Researcher: How does a nanobody grip a site made mostly of loops, where small residues and exposed backbone surround a few aromatic rings and an aspartate? The target is a PEP-CTERM protein-sorting domain-containing protein from Roseateles.

Target sequence: MKKPMQRLAVAGLGLVLSASAAWADAPLLQEGFDGTGLPAGWTVANFSTSPASEGWFRPVSPADTFAAESGAAESYIASSVFTGATDAGGNPMGRIDTMLATAVVSMAEATTLTFSTRTVSGNAYGESLRIGAIVAGSFVELMTINPSLAVGAFPEQWTTYSVTLAAQGEDISGRYYFEYVVPDASVAGNFIGLDSVSVTVSPVPEPTGALLMLSGGALLLAWRRRATRA

Starting nanobody: QVQLQESGGGSVQPGGSLTLSCAASGYTENIILSGWFRQAPGKENEGVAAIQLLGGRTTYADSVKGRFTISRDNAKDTVYLRMNSLKPEDTAIYYCASRKTYIRRKNYYDYWGQGTQVTVSS

Structure prediction before any mutation:
Amino acid sequence: MKKPMQRLAVAGLGLVLSASAAWADAPLLQEGFDGTGLPAGWTVANFSTSPASEGWFRPVSPADTFAAESGAAESYIASSVFTGATDAGGNPMGRIDTMLATAVVSMAEATTLTFSTRTVSGNAYGESLRIGAIVAGSFVELMTINPSLAVGAFPEQWTTYSVTLAAQGEDISGRYYFEYVVPDASVAGNFIGLDSVSVTVSPVPEPTGALLMLSGGALLLAWRRRATRA
Amino acid sequence: QVQLQESGGGSVQPGGSLTLSCAASGYTENIILSGWFRQAPGKENEGVAAIQLLGGRTTYADSVKGRFTISRDNAKDTVYLRMNSLKPEDTAIYYCASRKTYIRRKNYYDYWGQGTQVTVSS
């Protein structure tokens, strides 16, 4: 035994708590949409059947939809079924498919994307949002909110989600993306918002390992006490 | 704070032509969609043509395809409906409408004109 069990057990527990708190404070990217237009380095694409806008946009009348999660009422980014085709009466139709991608972030270590999203109150249409990453030219799907487009299942108040992408390896960078997909805008989709986006390096889960070490340290302490009493 | 005013209505014989204008004033820079509707006596309001202002994509009701053309002049904030080969069944009050909101609501355009009469008869 190279270390006393008593000191190891106490030190291990204290270090676990301190390490967990420290990792939460270091974002690689933090975007509250407080500026105008698209944030620097972010990209947007509209793959809808008949694209009618940039696909993701700053709201102009938040009183008609909802206020941002924090800050000025219009300080979020939105997508809508009006980014694609309509019929002669101006009713949305066809496929909606609009993608928003973050600025490039390091993905060498595991990273966690955190974001908030919502739709309008009393939405009679189902909404869905896909979340993923673009790494080395490849798309990696990570999460879909309400993939069945069930009416009422997409949040109608700002709700926070997180997804984690495993480490991609040394010198690898990529982008996280949000994709608003409505297969048929004549029967689904309306308006969604996105706010409070951040990307952090994901903490390595250390508490279980530290508890195991403390348990092993406690057994070693008990064993040492027997040996010395003899 | 957008006002729409139609003009160009009138009477014409079958086979004739008319061009309707819809002049917009006020805060027009955020309009995303404009369109023409018509209401014949005893009938429901019907979408006739729409133009999406980004990209200029147009859509028409089947009853007017090939005869009507919607277009816009961004410098004048004006949307046009060129109506050719007019038939008696085209007789209606024609309304222009515009939308600046990205949210769908029942029977919702943000702004409507007062209407202009088109009459097609011998």
């Amino acid at each position: 035994m190279k270390k006393p069990m008593q000191r190891l057990a106490v030190a291990g527990l204290g270090l676990v708590l301190s390490a967990s708190a420290a990792w939460a404070d270091a974002p690689l990217l933090q975007e509250g949409f407080d500026g105008t237009g698209l944030p620097a380095g972010w990209t947007v694409a509209n793959f809808s059947t008949s694209p009618a806008s940039e696909g993701w946009f700053r709201p102009v009348s938040p009183a008609d939809t909802f206020a941002a999660e924090s800050g000025a009422a219009e300080s979020y980014i939105a997508s809508s079924v009006f980014t694609g085709a309509t019929d002669a009466g101006g009713n949305p139709m066809g496929r909606i498919d609009t993608m928003l991608a973050t600025a490039v972030v390091s993905m060498a270590e595991a990273t966690t994307l955190t974001f908030s999203t919502r739709t309008v109150s009393g939405n009679a249409y189902g909404e869905s949002l896909r979340i993923g990453a673009i790494v080395a030219g490849s798309f990696v799907e990570l999460m879909t909110i309400n993939p069945s487009l069930a009416v009422g299942a997409f949040p109608e108040q700002w709700t926070t989600y997180s997804v984690t992408l495993a480490a991609q390896g040394e010198d690898i960078s990529g982008r996280y993306y949000f994709e608003y997909v409505v297969p048929d805008a004549s029967v689904a989709g309306n308006f969604i918002g996105l706010d409070s986006v951040s990307v952090t390096v994901s903490p390595v889960p250390e508490p279980t390992g530290a508890l195991l070490m403390l348990s092993g340290g406690a057994l070693l302490l008990a064993w040492r006490r027997r040996a010395t009493r003899a | 704070q957008v006002q729409l005013q139609e003009s160009g209505g009138g009477s014409v014989q079958p086979g004739g032509s008319l061009t309707l204008s819809c002049a917009a004033s006020g805060y027009t820079e955020n309009i995303i969609l404009s369109g023409w509707f018509r209401q014949a006596p005893g009938k429901e309001n019907e979408g006739v043509a729409a133009i999406q202002l980004l990209g200029g994509r147009t859509t028409y009701a089947d009853s007017v395809k090939g005869r009507f053309t919607i277009s816009r002049d961004n410098a004048k904030d004006t949307v046009y409906l060129r109506m050719n080969s007019l038939k008696p069944e085209d007789t209606a009050i024609y309304y222009c409408a515009s939308r600046k909101t990205y949210i769908r609501r029942k029977n919702y355009y943000d702004y409507w004109g007062q209407g202009t009469q088109v009459t097609v008869s011998s």

Modeller: It needs to pair with that backbone and cover the rings. The binder's CDR3 meets the aromatic patch, while CDR2 lies along the target's loops. Numbering is sequential along each chain, not an antibody scheme. All structures and binding changes here are computed, not measured in the lab.

Researcher: What do N30→S and T101→Y do together in the binder?

Modeller: N30, in CDR1, grazes target V60, and T101, in CDR3, rests against target D64. Computed binding goes down sharply. S30 still grazes V60, and Y101 reaches target S61 and hydrogen-bonds to D64, but binder contacts with target S80 and A88 are lost. The bulky ring may displace its neighbours, though neither swap is isolated.

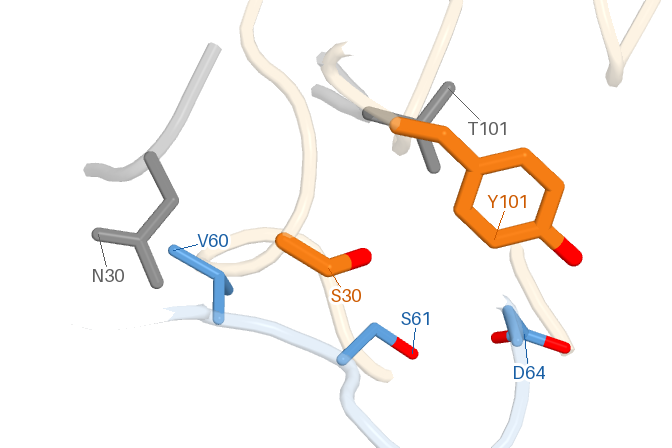
T101→Y and N30→S near target V60, S61 and D64, with old side chains gray, new ones orange and target residues blue. Only one of the repeated predictions is pictured each time, with dashes for its possible hydrogen bonds; some don't hold up in repeat predictions, and the text doesn't count them.

Researcher: What about R99→Y, K100→V and R104→S, all in CDR3?

Modeller: R99 leans on target F82, and K100 has no stable partner. R104 lies among target V81, F82, P92 and Y125 and hydrogen-bonds to the backbone of the target's 185–190 loop. This variant is expected to be a much weaker binder. It has no reliable modelled placement, so contacts cannot explain the loss.

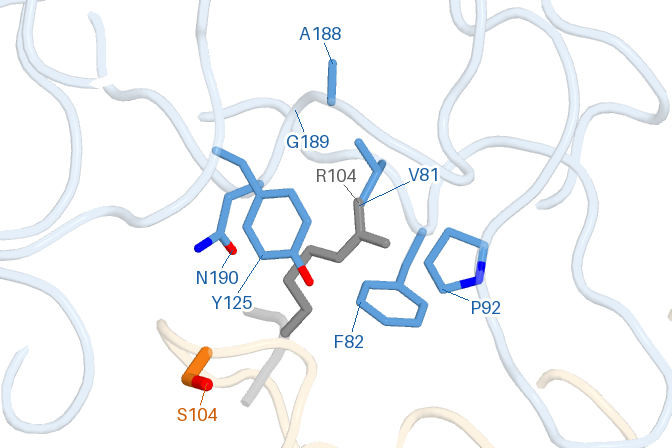
R104→S with target V81, F82, P92, Y125 and N190.

Researcher: And R99→S with Y102→F?

Modeller: R99 touches target F82, while Y102, also in CDR3, nestles against target F57, S80, F82 and F191. The pair is predicted to be deleterious. F102 keeps the aromatic contacts and a backbone bond to S80, but S99 loses hold of F82. Shortening residue 99 is the likelier cause.

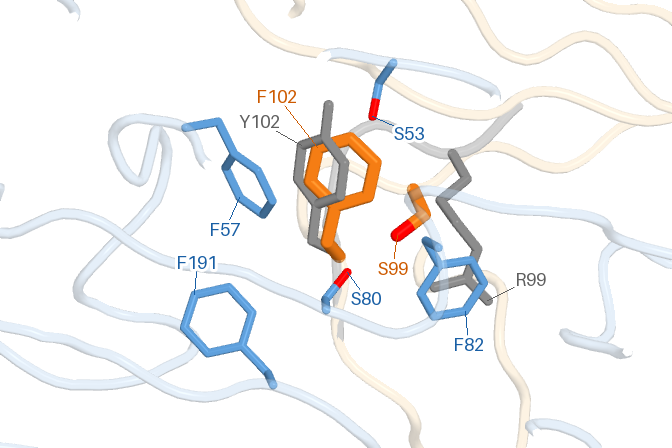
Y102→F and R99→S beside target F57, S80, F82 and F191.

Researcher: What happens with R104→W alone?

Modeller: That replaces the arginine bonded to the target's 185–190 loop. Computed binding is essentially unchanged. Tryptophan keeps the backbone bond to target N190 but not the other hydrogen bonds, and covers target F82, P92, Y125 and S186. Its broad ring may compensate, along with a new salt bridge from binder K100 to target D64. The parent stays.

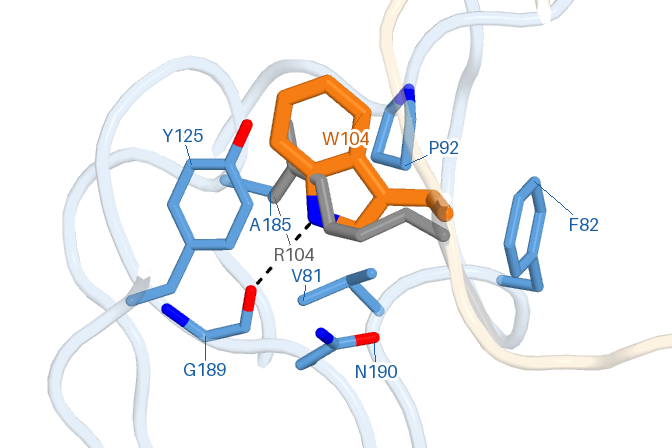
R104→W among target F82, P92, Y125 and N190.

Researcher: How does I32→D fare in CDR1?

Modeller: I32 only brushes target F82. The swap is predicted to be strongly deleterious, and the complex no longer settles into a credible arrangement. So light a contact hardly explains that. A carboxylate may be costly beside the ring, or isoleucine may support the binder's own loops.

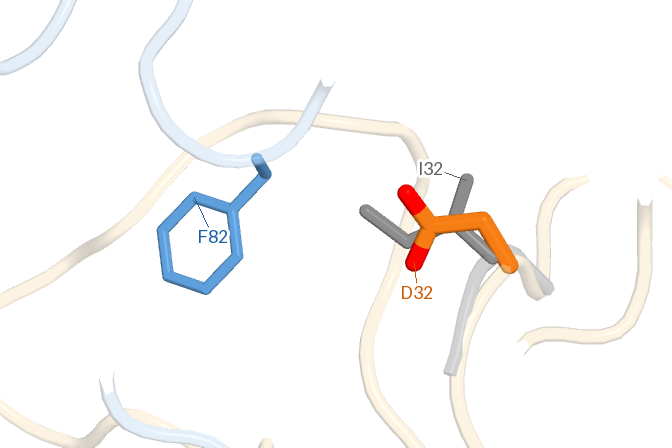
I32→D near target F82, with the variant laid onto the parent's pose.

Researcher: Suppose Y102→L comes with R104→A.

Modeller: Y102 fills the target's aromatic patch, and R104 reaches from target F82 to the 185–190 loop. Computed binding goes down. L102 touches only target F191, while A104 retains target Y125 and N190, including the backbone bond. The smaller side chains probably cover too little, though their shares cannot be separated.

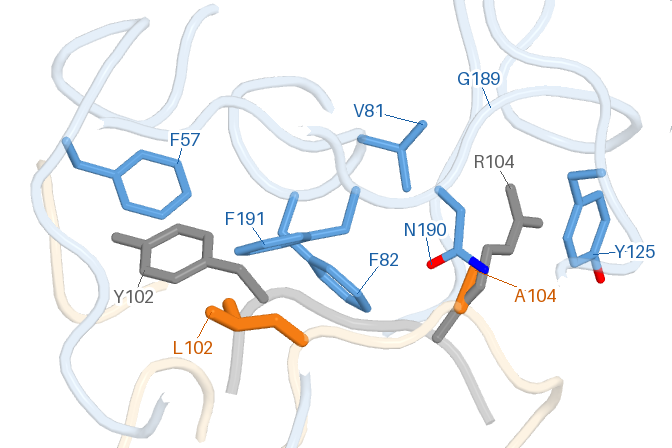
R104→A and Y102→L with target F57, F82, Y125, N190 and F191.

Researcher: What of T101→S with I103→V?

Modeller: T101 sits against target D64, and I103 against target T65 and V120. This variant is expected to be a stronger binder and becomes the parent. S101 skims target F82, and V103 keeps T65 and V120 while adding target F191. Trimming a carbon from each may let CDR3 seat more closely, but the credit belongs to the pair.

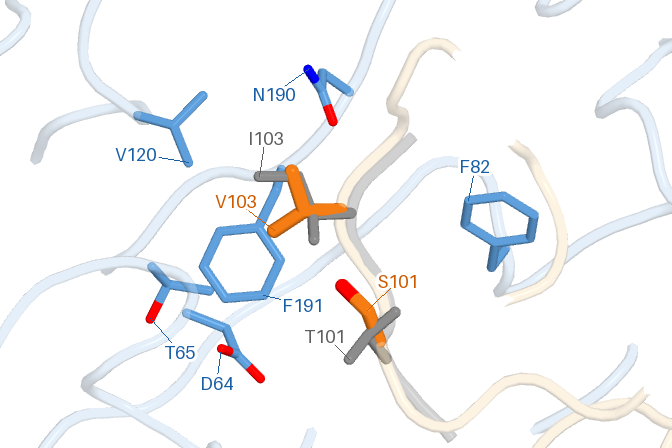
I103→V and T101→S near target D64, T65, F82, V120 and F191.

Researcher: In CDR2, what does G55→S do?

Modeller: G55 makes no lasting contact with the target. The swap is predicted to be beneficial and is carried forward. S55 rests on target A52 and forms a backbone-to-backbone hydrogen bond with it, while binder R104 gains a bond to the backbone of target S186. A side chain here probably adds contact and steadies a flexible turn.

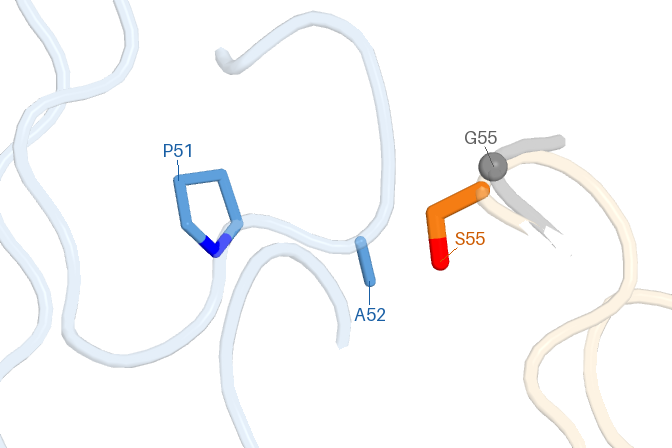
G55→S beside target P51 and A52.

Researcher: And S55→M from there?

Modeller: S55 has that contact and backbone bond with target A52. Methionine is predicted to be neutral, so serine stays. M55 gives up the bond but spreads over target P51, A52 and S53, apparently an even trade.

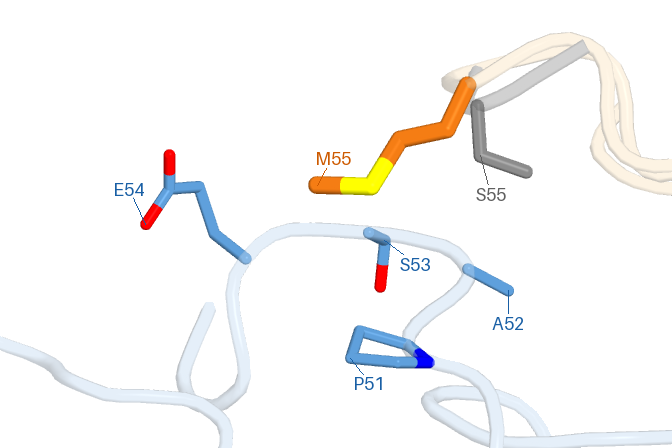
S55→M with target P51, A52, S53 and E54.

Researcher: What about S55→E?

Modeller: The same serine on target A52 is replaced, and computed binding goes down. E55 still touches A52, without the backbone bond or methionine's wider coverage. Binder S101 also loses a hydrogen bond that it makes to target D64 in the parent. Negative charge may be unwelcome with target E54 nearby.

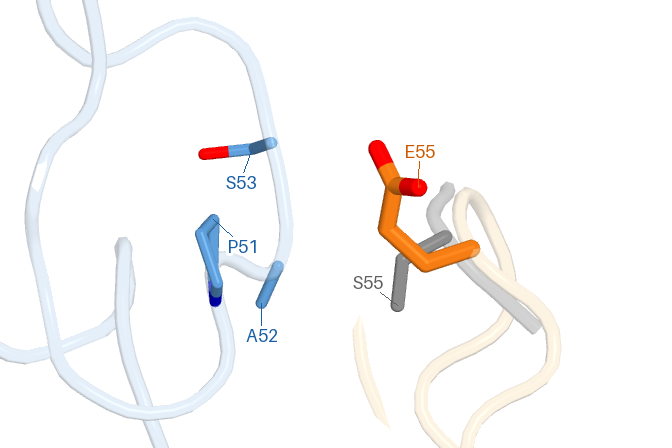
S55→E beside target P51, A52 and S53.

Researcher: How do S101→Y, Y102→P and V103→I behave together?

Modeller: S101 bonds to target D64, Y102 occupies the aromatic patch, and V103 touches target T65, V120 and F191. A far weaker binder is expected. Y101 meets target S61 and D64 with no hydrogen bond, P102 loses target F82, and I103 makes only glancing contacts. Moving bulk from the centre to its flanks probably spoils the fit.

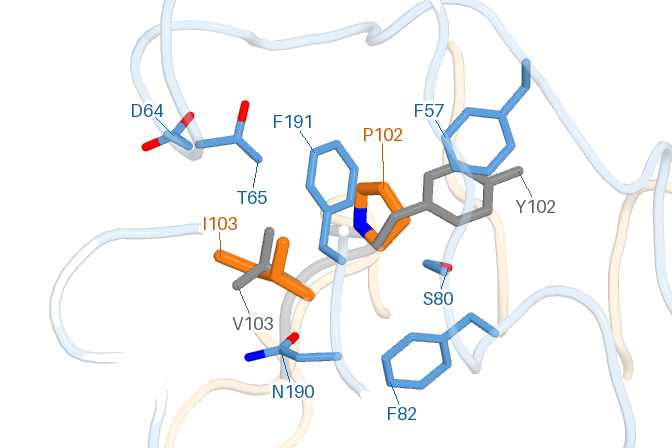
Y102→P and V103→I near target F57, D64, T65, F82 and F191.

Researcher: And L33→M with Y109→K?

Modeller: L33, in CDR1, and Y109, in CDR3, both lie against target G90. Computed binding falls steeply. Neither replacement holds a contact, and hydrogen bonds to target A52, D64 and T86 disappear. Glycine offers only backbone, which flexible chains may cover less well than leucine and a ring.

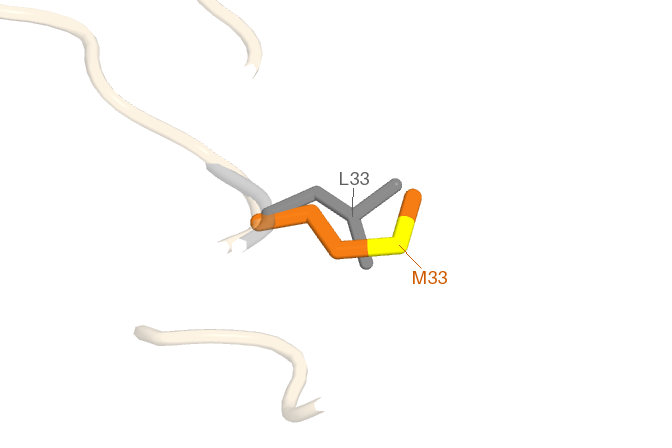
L33→M, with the parent laid onto the new pose and no target residue close enough to draw.

Researcher: What follows from Q52→E with Y109→F?

Modeller: Q52, in CDR2, touches target A52 and hydrogen-bonds to the backbone of target G84, while Y109 covers target G90. Together they are predicted to be highly deleterious. F109 still covers G90 and adds target G89, but E52 loses its bond and only skirts the loop. Glutamate cannot donate to a backbone carbonyl as glutamine can, making it the likelier cause.

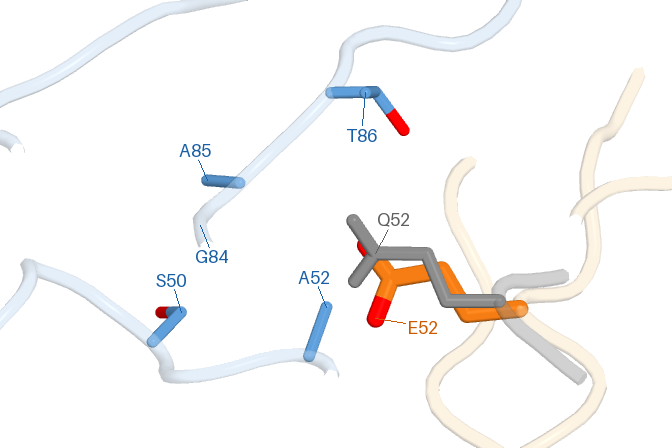
Q52→E near target A52, G84, A85 and T86.

Researcher: What does L33→G do by itself?

Modeller: It removes the leucine resting on target G90. Computed binding goes down by a wide margin. G33 contacts nothing steadily, and the binder also loses packing on target V60, F82 and A88, despite a new salt bridge to target D64. Leucine seems to brace the surrounding interface.

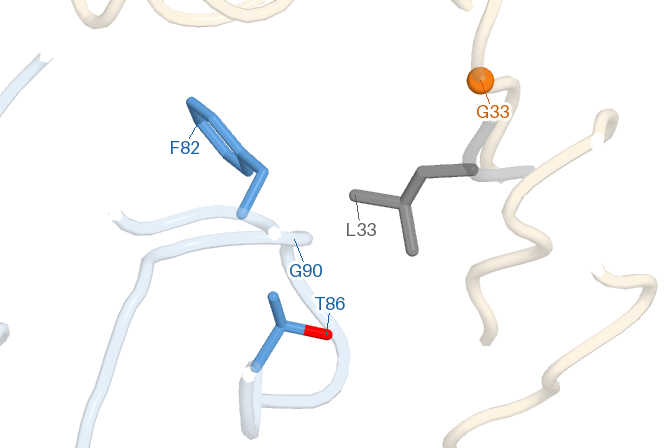
L33→G with target F82, T86 and G90.

Researcher: And Y102→F alone?

Modeller: Y102 sits among target F57, S80, F82 and F191. The change is predicted to be neutral, and tyrosine stays. Phenylalanine keeps all those contacts and the backbone bond to S80, so the hydroxyl looks dispensable. That also points to R99→S in the earlier pairing, although the parent differed.

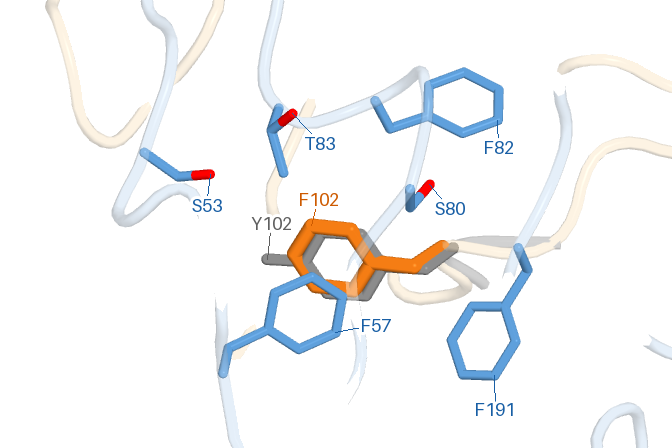
Y102→F among target F57, S80, F82 and F191.

Researcher: How about T58→A, R104→K and Y108→P?

Modeller: T58, in CDR2, and Y108, in CDR3, have no regular partners, while R104 bonds to target Y125 and the 185–190 loop. Computed binding goes up, and all three swaps are kept. A58 remains out of contact. K104 keeps bonds to the backbone of target A185, A188, G189 and N190, and P108 settles on target G89 and G90. Proline may stiffen CDR3 while adding contact, but no swap can be credited alone.

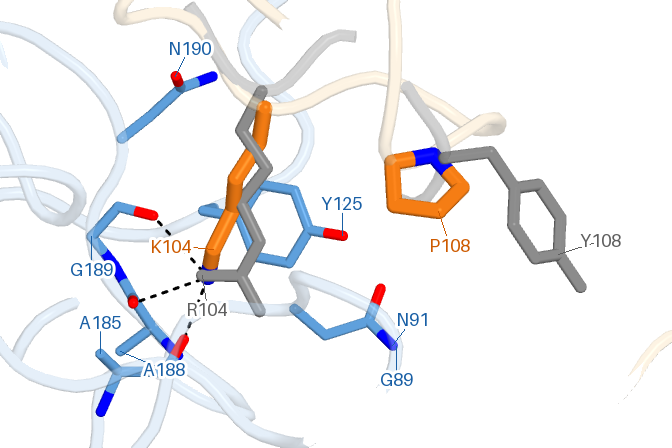
R104→K and Y108→P with target G89, Y125, A185, A188, G189 and N190.

Researcher: Which design comes out best overall?

Modeller: That one, carrying G55→S, T58→A, T101→S, I103→V, R104→K and Y108→P. It is expected to be a much stronger binder than the start, with a confidently modelled interface.

Final nanobody: QVQLQESGGGSVQPGGSLTLSCAASGYTENIILSGWFRQAPGKENEGVAAIQLLSGRATYADSVKGRFTISRDNAKDTVYLRMNSLKPEDTAIYYCASRKSYVKRKNPYDYWGQGTQVTVSS

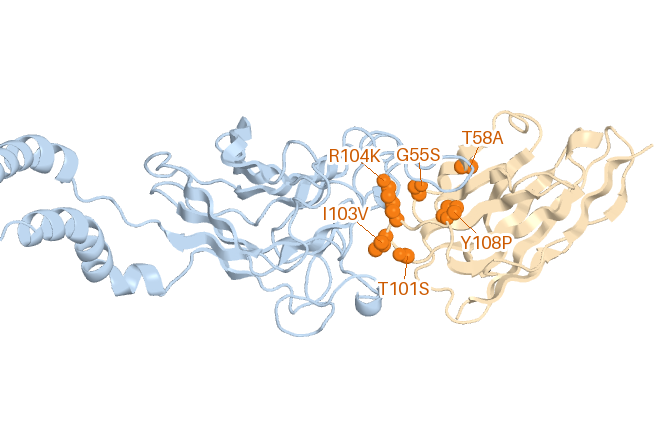
The whole final complex, with the target pale blue, the binder pale orange and side chains that differ from the start as orange spheres.

Researcher: So what does this target want from a binder?

Modeller: The predictions favor an aromatic ring at binder 102, against target F57, F82 and F191, flanked by compact serine and valine at 101 and 103. Binder 104 suits a long donor, lysine or arginine, aimed at the target's 185–190 backbone, though tryptophan is tolerated. Binder R99 and I32 are best kept beside target F82.

The target's 84–90 loop favors an amide at binder 52 and close cover from binder L33, Y109 and probably P108. Binder 55 suits serine or methionine against target A52. The predictions argue against acidic residues at binder 32, 55 and probably 52, against stripping the side chain from 33, and, less certainly, against a bulky ring at 101.